Mutational analysis of an antibody Fv directed at a DUF6894 family protein

The target is a DUF6894 family protein from Mesorhizobium, with the sequence: MAHGTTSSPPNLGLESLTDSRNNMPRYFLDLYNGDGLTVDREGQVFDTRERLRREAIRILPDIVRDEILEGDRTAITVKVRDENGRQVFEASLVVSSGWCD

The starting Fv, numbered sequentially along each chain, is: VH: EVQLLESGGGLVQPGGSLRLSCAASGFTFDDYRMSWVRQAPGKGLEWVSAIIRGKGRTYYADSVKGRFTISRDNSKNTLYLQMNSLRAEDTAVYYCARGYLYRRNFFALWGRGTLVTVSS VL: QSVLTQPPSVSAAPGQKVTISCSGSSSNIGSNGVSWYQQLPGTAPKLLIYDDDDRLSGIPDRFSGSKSGTSATLGITGLQTGDEADYYCGTADSSGYKGVFGGGTKLTVL

Co-folded model of the target and the binder:
Amino acid sequence: MAHGTTSSPPNLGLESLTDSRNNMPRYFLDLYNGDGLTVDREGQVFDTRERLRREAIRILPDIVRDEILEGDRTAITVKVRDENGRQVFEASLVVSSGWCD
Amino acid sequence: EVQLLESGGGLVQPGGSLRLSCAASGFTFDDYRMSWVRQAPGKGLEWVSAIIRGKGRTYYADSVKGRFTISRDNSKNTLYLQMNSLRAEDTAVYYCARGYLYRRNFFALWGRGTLVTVSS
Amino acid sequence: QSVLTQPPSVSAAPGQKVTISCSGSSSNIGSNGVSWYQQLPGTAPKLLIYDDDDRLSGIPDRFSGSKSGTSATLGITGLQTGDEADYYCGTADSSGYKGVFGGGTKLTVL
Repeated sequence: MAHGTTSSPPNLGLESLTDSRNNMPRYFLDLYNGDGLTVDREGQVFDTRERLRREAIRILPDIVRDEILEGDRTAITVKVRDENGRQVFEASLVVSSGWCD
Repeated sequence: EVQLLESGGGLVQPGGSLRLSCAASGFTFDDYRMSWVRQAPGKGLEWVSAIIRGKGRTYYADSVKGRFTISRDNSKNTLYLQMNSLRAEDTAVYYCARGYLYRRNFFALWGRGTLVTVSS
Repeated sequence: QSVLTQPPSVSAAPGQKVTISCSGSSSNIGSNGVSWYQQLPGTAPKLLIYDDDDRLSGIPDRFSGSKSGTSATLGITGLQTGDEADYYCGTADSSGYKGVFGGGTKLTVL
């Protein structure tokens, strides 16, 4: 059974300030690869924006190794969304090739 | 809840065959690289095989290459390991494992494992 | 006969610090990210650290990872009796496609 889980009981944002540092934000890393879009529905939690940045960048070489690039120009882009659906980060890898005759 | 559940383990004689299954739930199975890792009783972890997302390429440890076949049925959210020509040294708990989306060679999610015993 | 070498065991008292080493080669640890796993008795492994030093969400910051050249280290501070477990390092082989694990280290908290 899939759990389209909404947030837990009403957030304590206005009544009692529970230490919100324990609720690290979730980000969604969508992949744009020349012939498709993969939507990240699960998301990942990161304790700092720097760790988020590093993960988004590290995805690119792993995708390249798993997928064969074709043509003279290929672009692979990771677009990072926050919980409100806003894009907060983007990283791309572009491969261009051509014979030098 | 994100889960992996292995099944199909049991007792089998040397030279026999067995097919393991791993039922995935709570995530978009098609998009993830999936792996098998095993652990012989009282021993350490041994990576066995992986399959990349979609209907992708497969990779095998040298110890099982030619005898084991990893496959996936994305319509059933299920990973398989077909094990042929089984040997006593294949006796182990077999874990289904998954990393982060798109990433490889580390495993953030594990099933409980299923025991395969190869004995006369 | 693990490709990655770990000490068979380490021990320390509660509250102390311990380190667990993982030695490999330029073709595995030197070329690929290192991950660390905790396995409590009778349970599946649990990822602690990936990409050498990135802690998985929810893992306490008293667990840390580092890498220098062809060696990686898991550090655990403030040891608790519940940390008593087997610990494994993992990485990829020279191709980058096949996983490899260390032989494991048993941590005893005295």

All structures, and all reported gains, losses and neutral effects, are computational estimates rather than measurements.

When introduced into this binder, VH I52S is predicted to improve binding. The CDR-H2 serine packs against target Asp66 as isoleucine did, and a small polar group may suit that carboxylate better. Target Glu42 also changes partners, from VH Tyr32 and Arg98 to VH Phe27 and Thr28, so the benefit may be indirect. This variant becomes the reference.

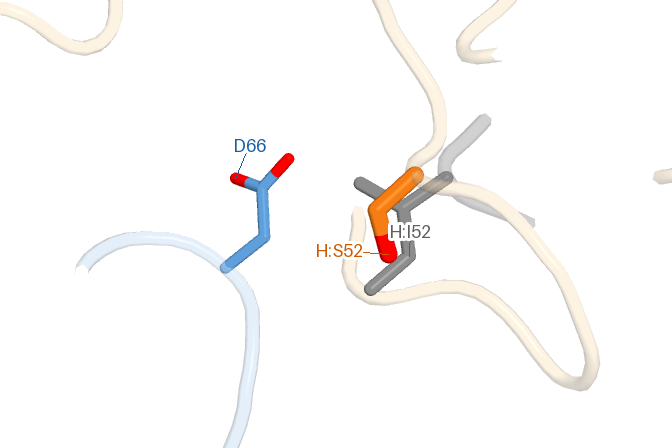
VH I52S beside target Asp66, with the old side chain gray, the new one orange and target residues blue. These views use one predicted model apiece and draw its polar contacts as dashes; a bond that most other predictions lack is treated as absent in the text.

The VH Y102W variant is predicted to be far less able to bind. In CDR-H3, the tyrosine packs among target Leu29, Leu31, Thr38, Ile59 and Ile63 and hydrogen-bonds to the Leu29 backbone. Tryptophan loses all contact with Leu29 and the pose shifts, suggesting that this largely hydrophobic site needs the shape and hydroxyl of tyrosine.

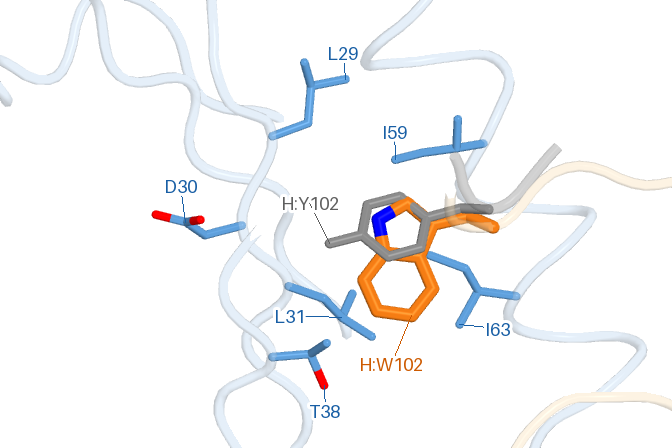
VH Y102W with target Leu29, Leu31, Thr38, Ile59 and Ile63.

The VL D54Q form is expected to grip the target about as tightly as the reference. The CDR-L2 aspartate forms salt bridges with target Arg51, Arg54 and Arg58, whereas glutamine, in a shifted pose, packs against Arg51 and hydrogen-bonds to target Asp47. The new contacts may offset the lost charge. The reference keeps aspartate.

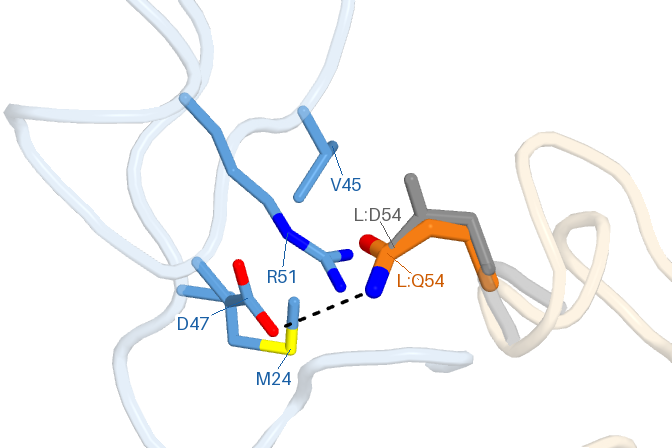
VL D54Q with target Asp47 and Arg51, the old binder superposed on the new pose.

In the modelled complex, VH T28R is an affinity-reducing change. The CDR-H1 threonine hydrogen-bonds to target Glu42 through both backbone and side chain. Arginine could in principle pair with that glutamate, but only grazes target Arg41, and VH Phe27 also loses its packing on Glu42. A short polar residue appears to fit better, and it is retained.

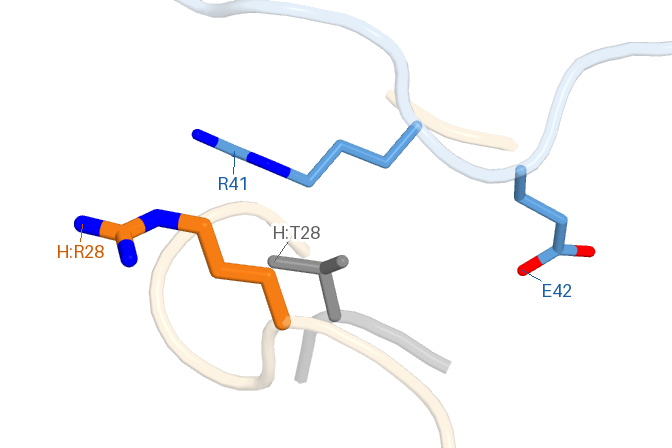
VH T28R with target Arg41 and Glu42.

Introducing VH Y102L is predicted to impair binding. Leucine still packs against target Leu31, Ile59 and Ile63, but no longer reaches Leu29 or Thr38, and the pose shifts. Like tryptophan, it lacks the hydrogen bond to the Leu29 backbone, so hydrophobicity alone seems insufficient. Tyrosine stays.

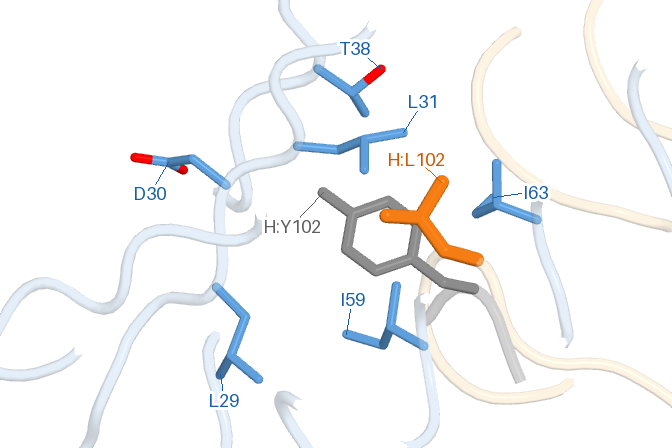
VH Y102L with target Leu29, Leu31, Thr38, Ile59 and Ile63.

The VH R104Q variant is predicted to remain about as able to bind. This CDR-H3 arginine forms a salt bridge with target Asp62 but lies close to the like-charged target Arg65. Despite a shift in pose, glutamine still packs against both and adds a hydrogen bond to the Asp62 backbone. Losing an attraction and a repulsion together may leave little net change, and the mutation is not adopted.

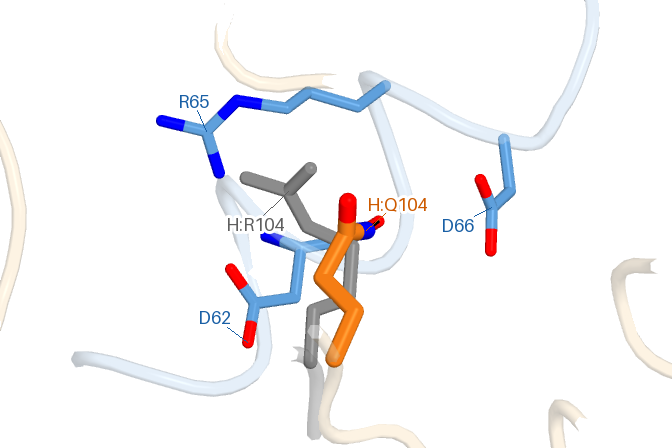
VH R104Q with target Asp62, Arg65 and Asp66.

The VH R53D form is computed to grip the target far less tightly. The CDR-H2 arginine hydrogen-bonds to target Thr38, packs against Ile63 and forms a salt bridge with Glu67. Aspartate gives up all of this and sits near target Asp66 in an altered pose. Charge reversal beside an acidic surface probably explains why arginine remains preferable.

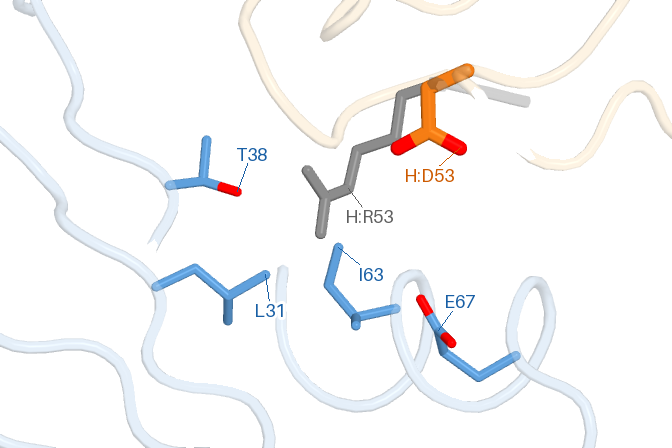
VH R53D with target Thr38, Ile63 and Glu67.

For the modelled complex, VH D31N is an affinity-enhancing change. The CDR-H1 asparagine preserves packing on target Thr38 and adds a hydrogen bond to the backbone of Val39. Its amide can donate a hydrogen bond, as a carboxylate cannot, and removes a negative charge from an acidic neighbourhood. Although VL Asp53 loses its salt bridge with target Arg54, the variant becomes the reference, carrying VH I52S/D31N.

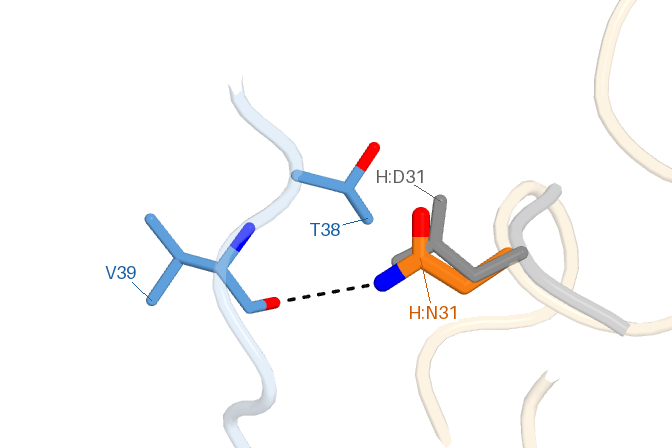
VH D31N with target Thr38 and Val39.

When introduced together, VH R33N/Y102L are predicted to impair binding severely. In CDR-H1, VH Arg33 forms a salt bridge with target Asp66, which asparagine scarcely contacts, while VH Leu102 packs only against target Ile59. VH Arg104 also moves its salt bridge from target Asp62 to Asp66. Y102L alone was less damaging on the earlier reference, which suggests a contribution from R33N without isolating it. Neither mutation is kept.

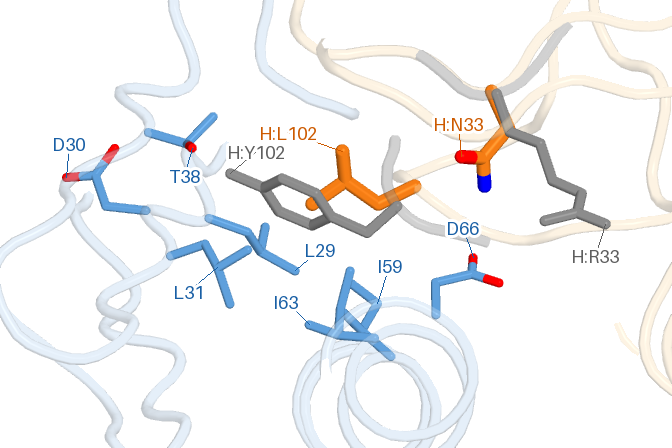
VH R33N/Y102L with target Leu29, Leu31, Ile59, Ile63 and Asp66.

The VH Y100F variant is expected to be roughly as able to bind as the reference. The CDR-H3 tyrosine packs against target Gln44, while phenylalanine only brushes Gln44 and Glu55. Neither the hydroxyl nor this packing seems to contribute much, and the reference is unchanged.

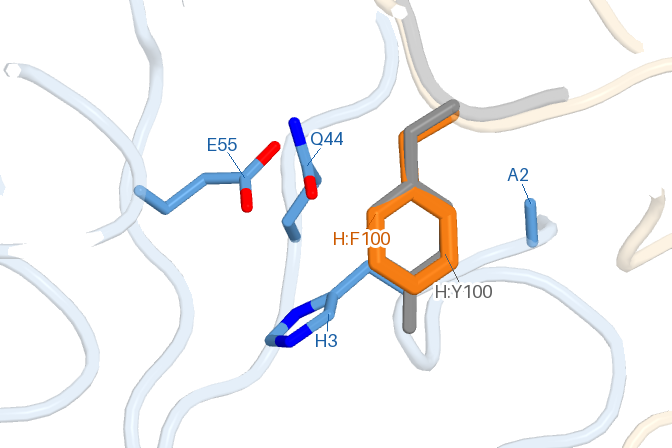
VH Y100F with target Gln44 and Glu55.

The VH F27L form is predicted to grip the target less tightly. Both side chains pack against target Glu42, so the local contact does not explain the result. Elsewhere, VH Asn31 loses its hydrogen bond to target Val39, and VH Ser52 and Arg57 lose contacts with target Asp66. The aromatic ring may help to position CDR-H1, and it is retained.

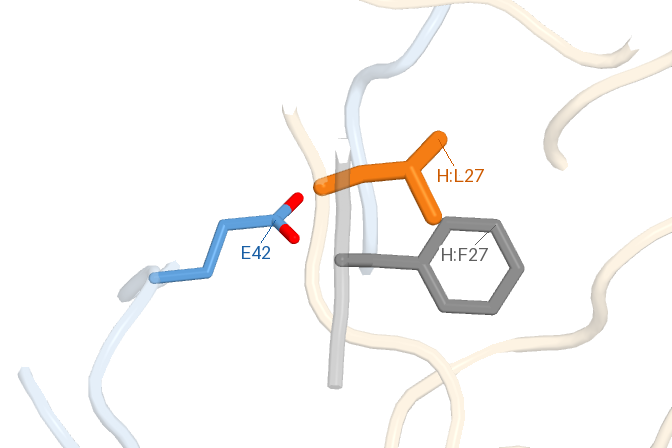
VH F27L with target Glu42.

In the computed complex, VH R57Y/VL S95D is an approximately affinity-neutral change. In CDR-H2, tyrosine preserves the arginine's packing on target Asp66 and Ile68 but not its hydrogen bond to the Asp66 backbone. In CDR-L3, aspartate keeps the serine's backbone hydrogen bond to target Arg65 without forming a salt bridge. Both positions may be tolerant, although opposing effects could cancel. The pair is not carried forward.

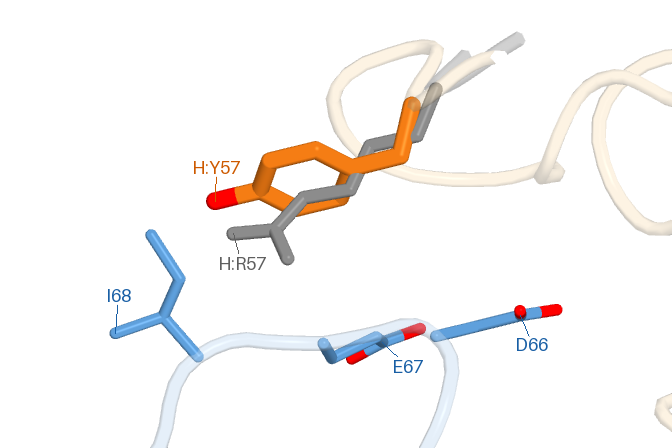
VH R57Y with target Asp66, Glu67 and Ile68.

Introducing VH Y59R/VL D51N is predicted to impair binding. VH Tyr59 hydrogen-bonds to target Asp66, whereas arginine makes only marginal contact with target Arg65. In CDR-L2, asparagine turns an unfavourable approach to target Glu55 into a hydrogen bond, but gives up the salt bridge with Arg58. The losses apparently outweigh this gain, though they cannot be apportioned between the mutations, and both are discarded.

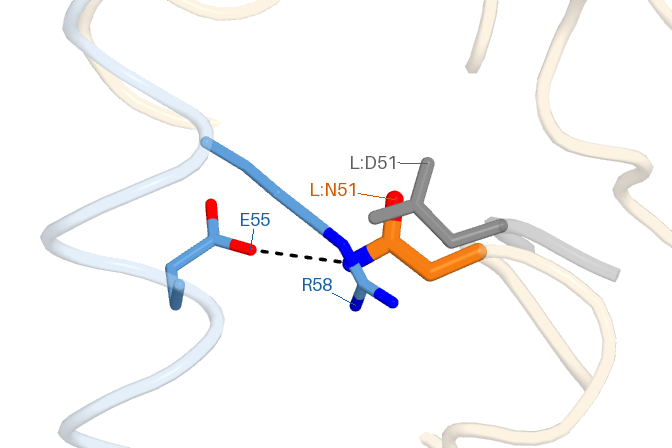
VL D51N with target Glu55 and Arg58.

The VH R103N variant is predicted to be less able to bind. This CDR-H3 arginine lies along a target helix, packing against Glu55, Arg58 and Ile59 and forming salt bridges with Glu55 and Asp62. Asparagine instead packs against Asp62, Ile63 and Asp66, hydrogen-bonding to the last, and VH Tyr102 loses its packing on target Leu29. A short neutral side chain probably cannot span the helix's acidic groups, so arginine stays.

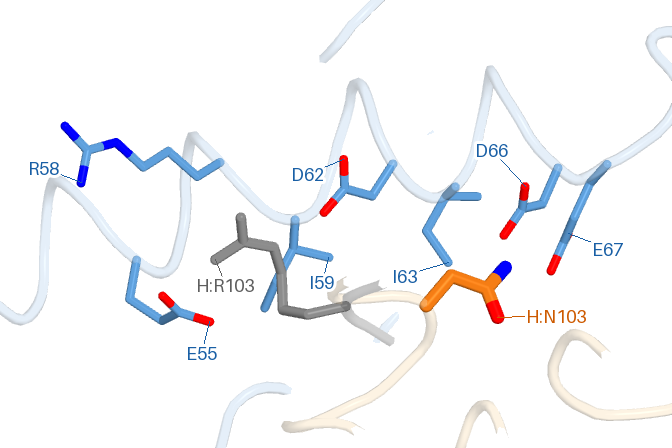
VH R103N with target Glu55, Arg58, Ile59, Asp62, Ile63 and Asp66.

The VH Y100R/VL D54E form is expected to grip the target more tightly. VH Arg100 replaces simple packing with a hydrogen bond to target Gln44 and a salt bridge with Glu55. VL Glu54 maintains the salt bridges with target Arg51, Arg54 and Arg58. The added charge pairing is a plausible source of the gain, but neither mutation is tested alone. Both enter the reference.

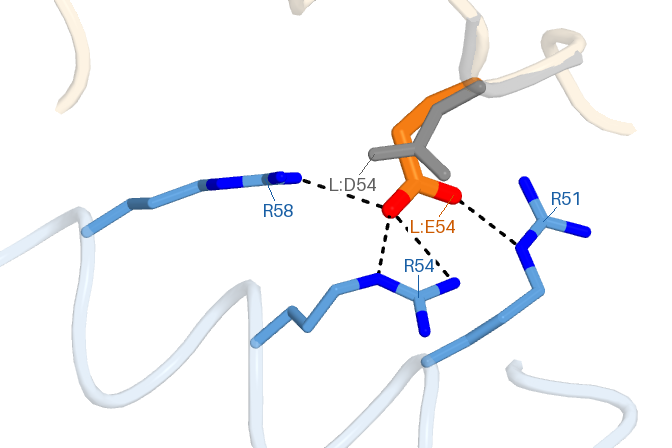
VL D54E with target Arg51, Arg54 and Arg58.

The best design overall therefore combines VH D31N/I52S/Y100R with VL D54E. It is predicted to bind far better than the starting Fv, and its interface is modelled with confidence. Its sequence is: VH: EVQLLESGGGLVQPGGSLRLSCAASGFTFDNYRMSWVRQAPGKGLEWVSAISRGKGRTYYADSVKGRFTISRDNSKNTLYLQMNSLRAEDTAVYYCARGRLYRRNFFALWGRGTLVTVSS VL: QSVLTQPPSVSAAPGQKVTISCSGSSSNIGSNGVSWYQQLPGTAPKLLIYDDDERLSGIPDRFSGSKSGTSATLGITGLQTGDEADYYCGTADSSGYKGVFGGGTKLTVL

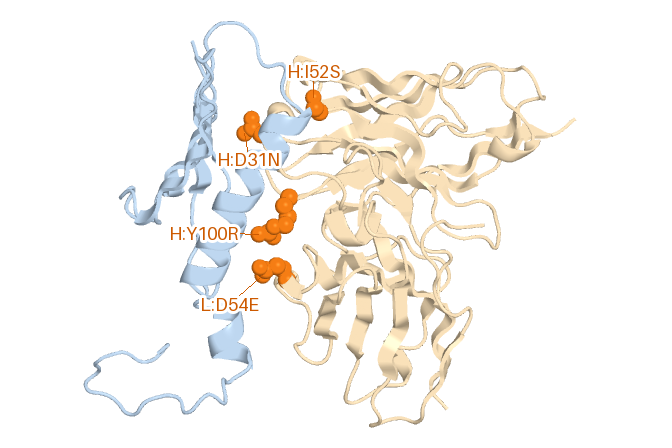
The final complex, with the target pale blue, the binder pale orange and the mutated side chains as orange spheres.

The predictions favour a binder anchored by tyrosine at VH 102, which packs among target Leu29, Leu31, Thr38, Ile59 and Ile63 while hydrogen-bonding to the backbone. Around it they favour arginines facing the target's acidic residues: VH Arg53 for Glu67, VH Arg103 for Glu55 and Asp62, and probably VH Arg33 for Asp66 and VH Arg100 for Glu55. Along the target segment from Thr38 to Glu42, they prefer short, neutral hydrogen-bonding residues at VH 28 and 31, supported by phenylalanine at VH 27. Serine is preferred to isoleucine at VH 52, beside target Asp66.

Acidic residues at VL 51 and 54 complement the target's basic patch around Arg58, although glutamine is tolerated at VL 54, as it is at VH 104. The models argue against tryptophan or leucine at the tyrosine anchor, negative charge at VH 53, a short neutral residue at VH 103 and arginine at VH 28. Positive charge appears useful where it reaches a carboxylate, rather than wherever it can be added.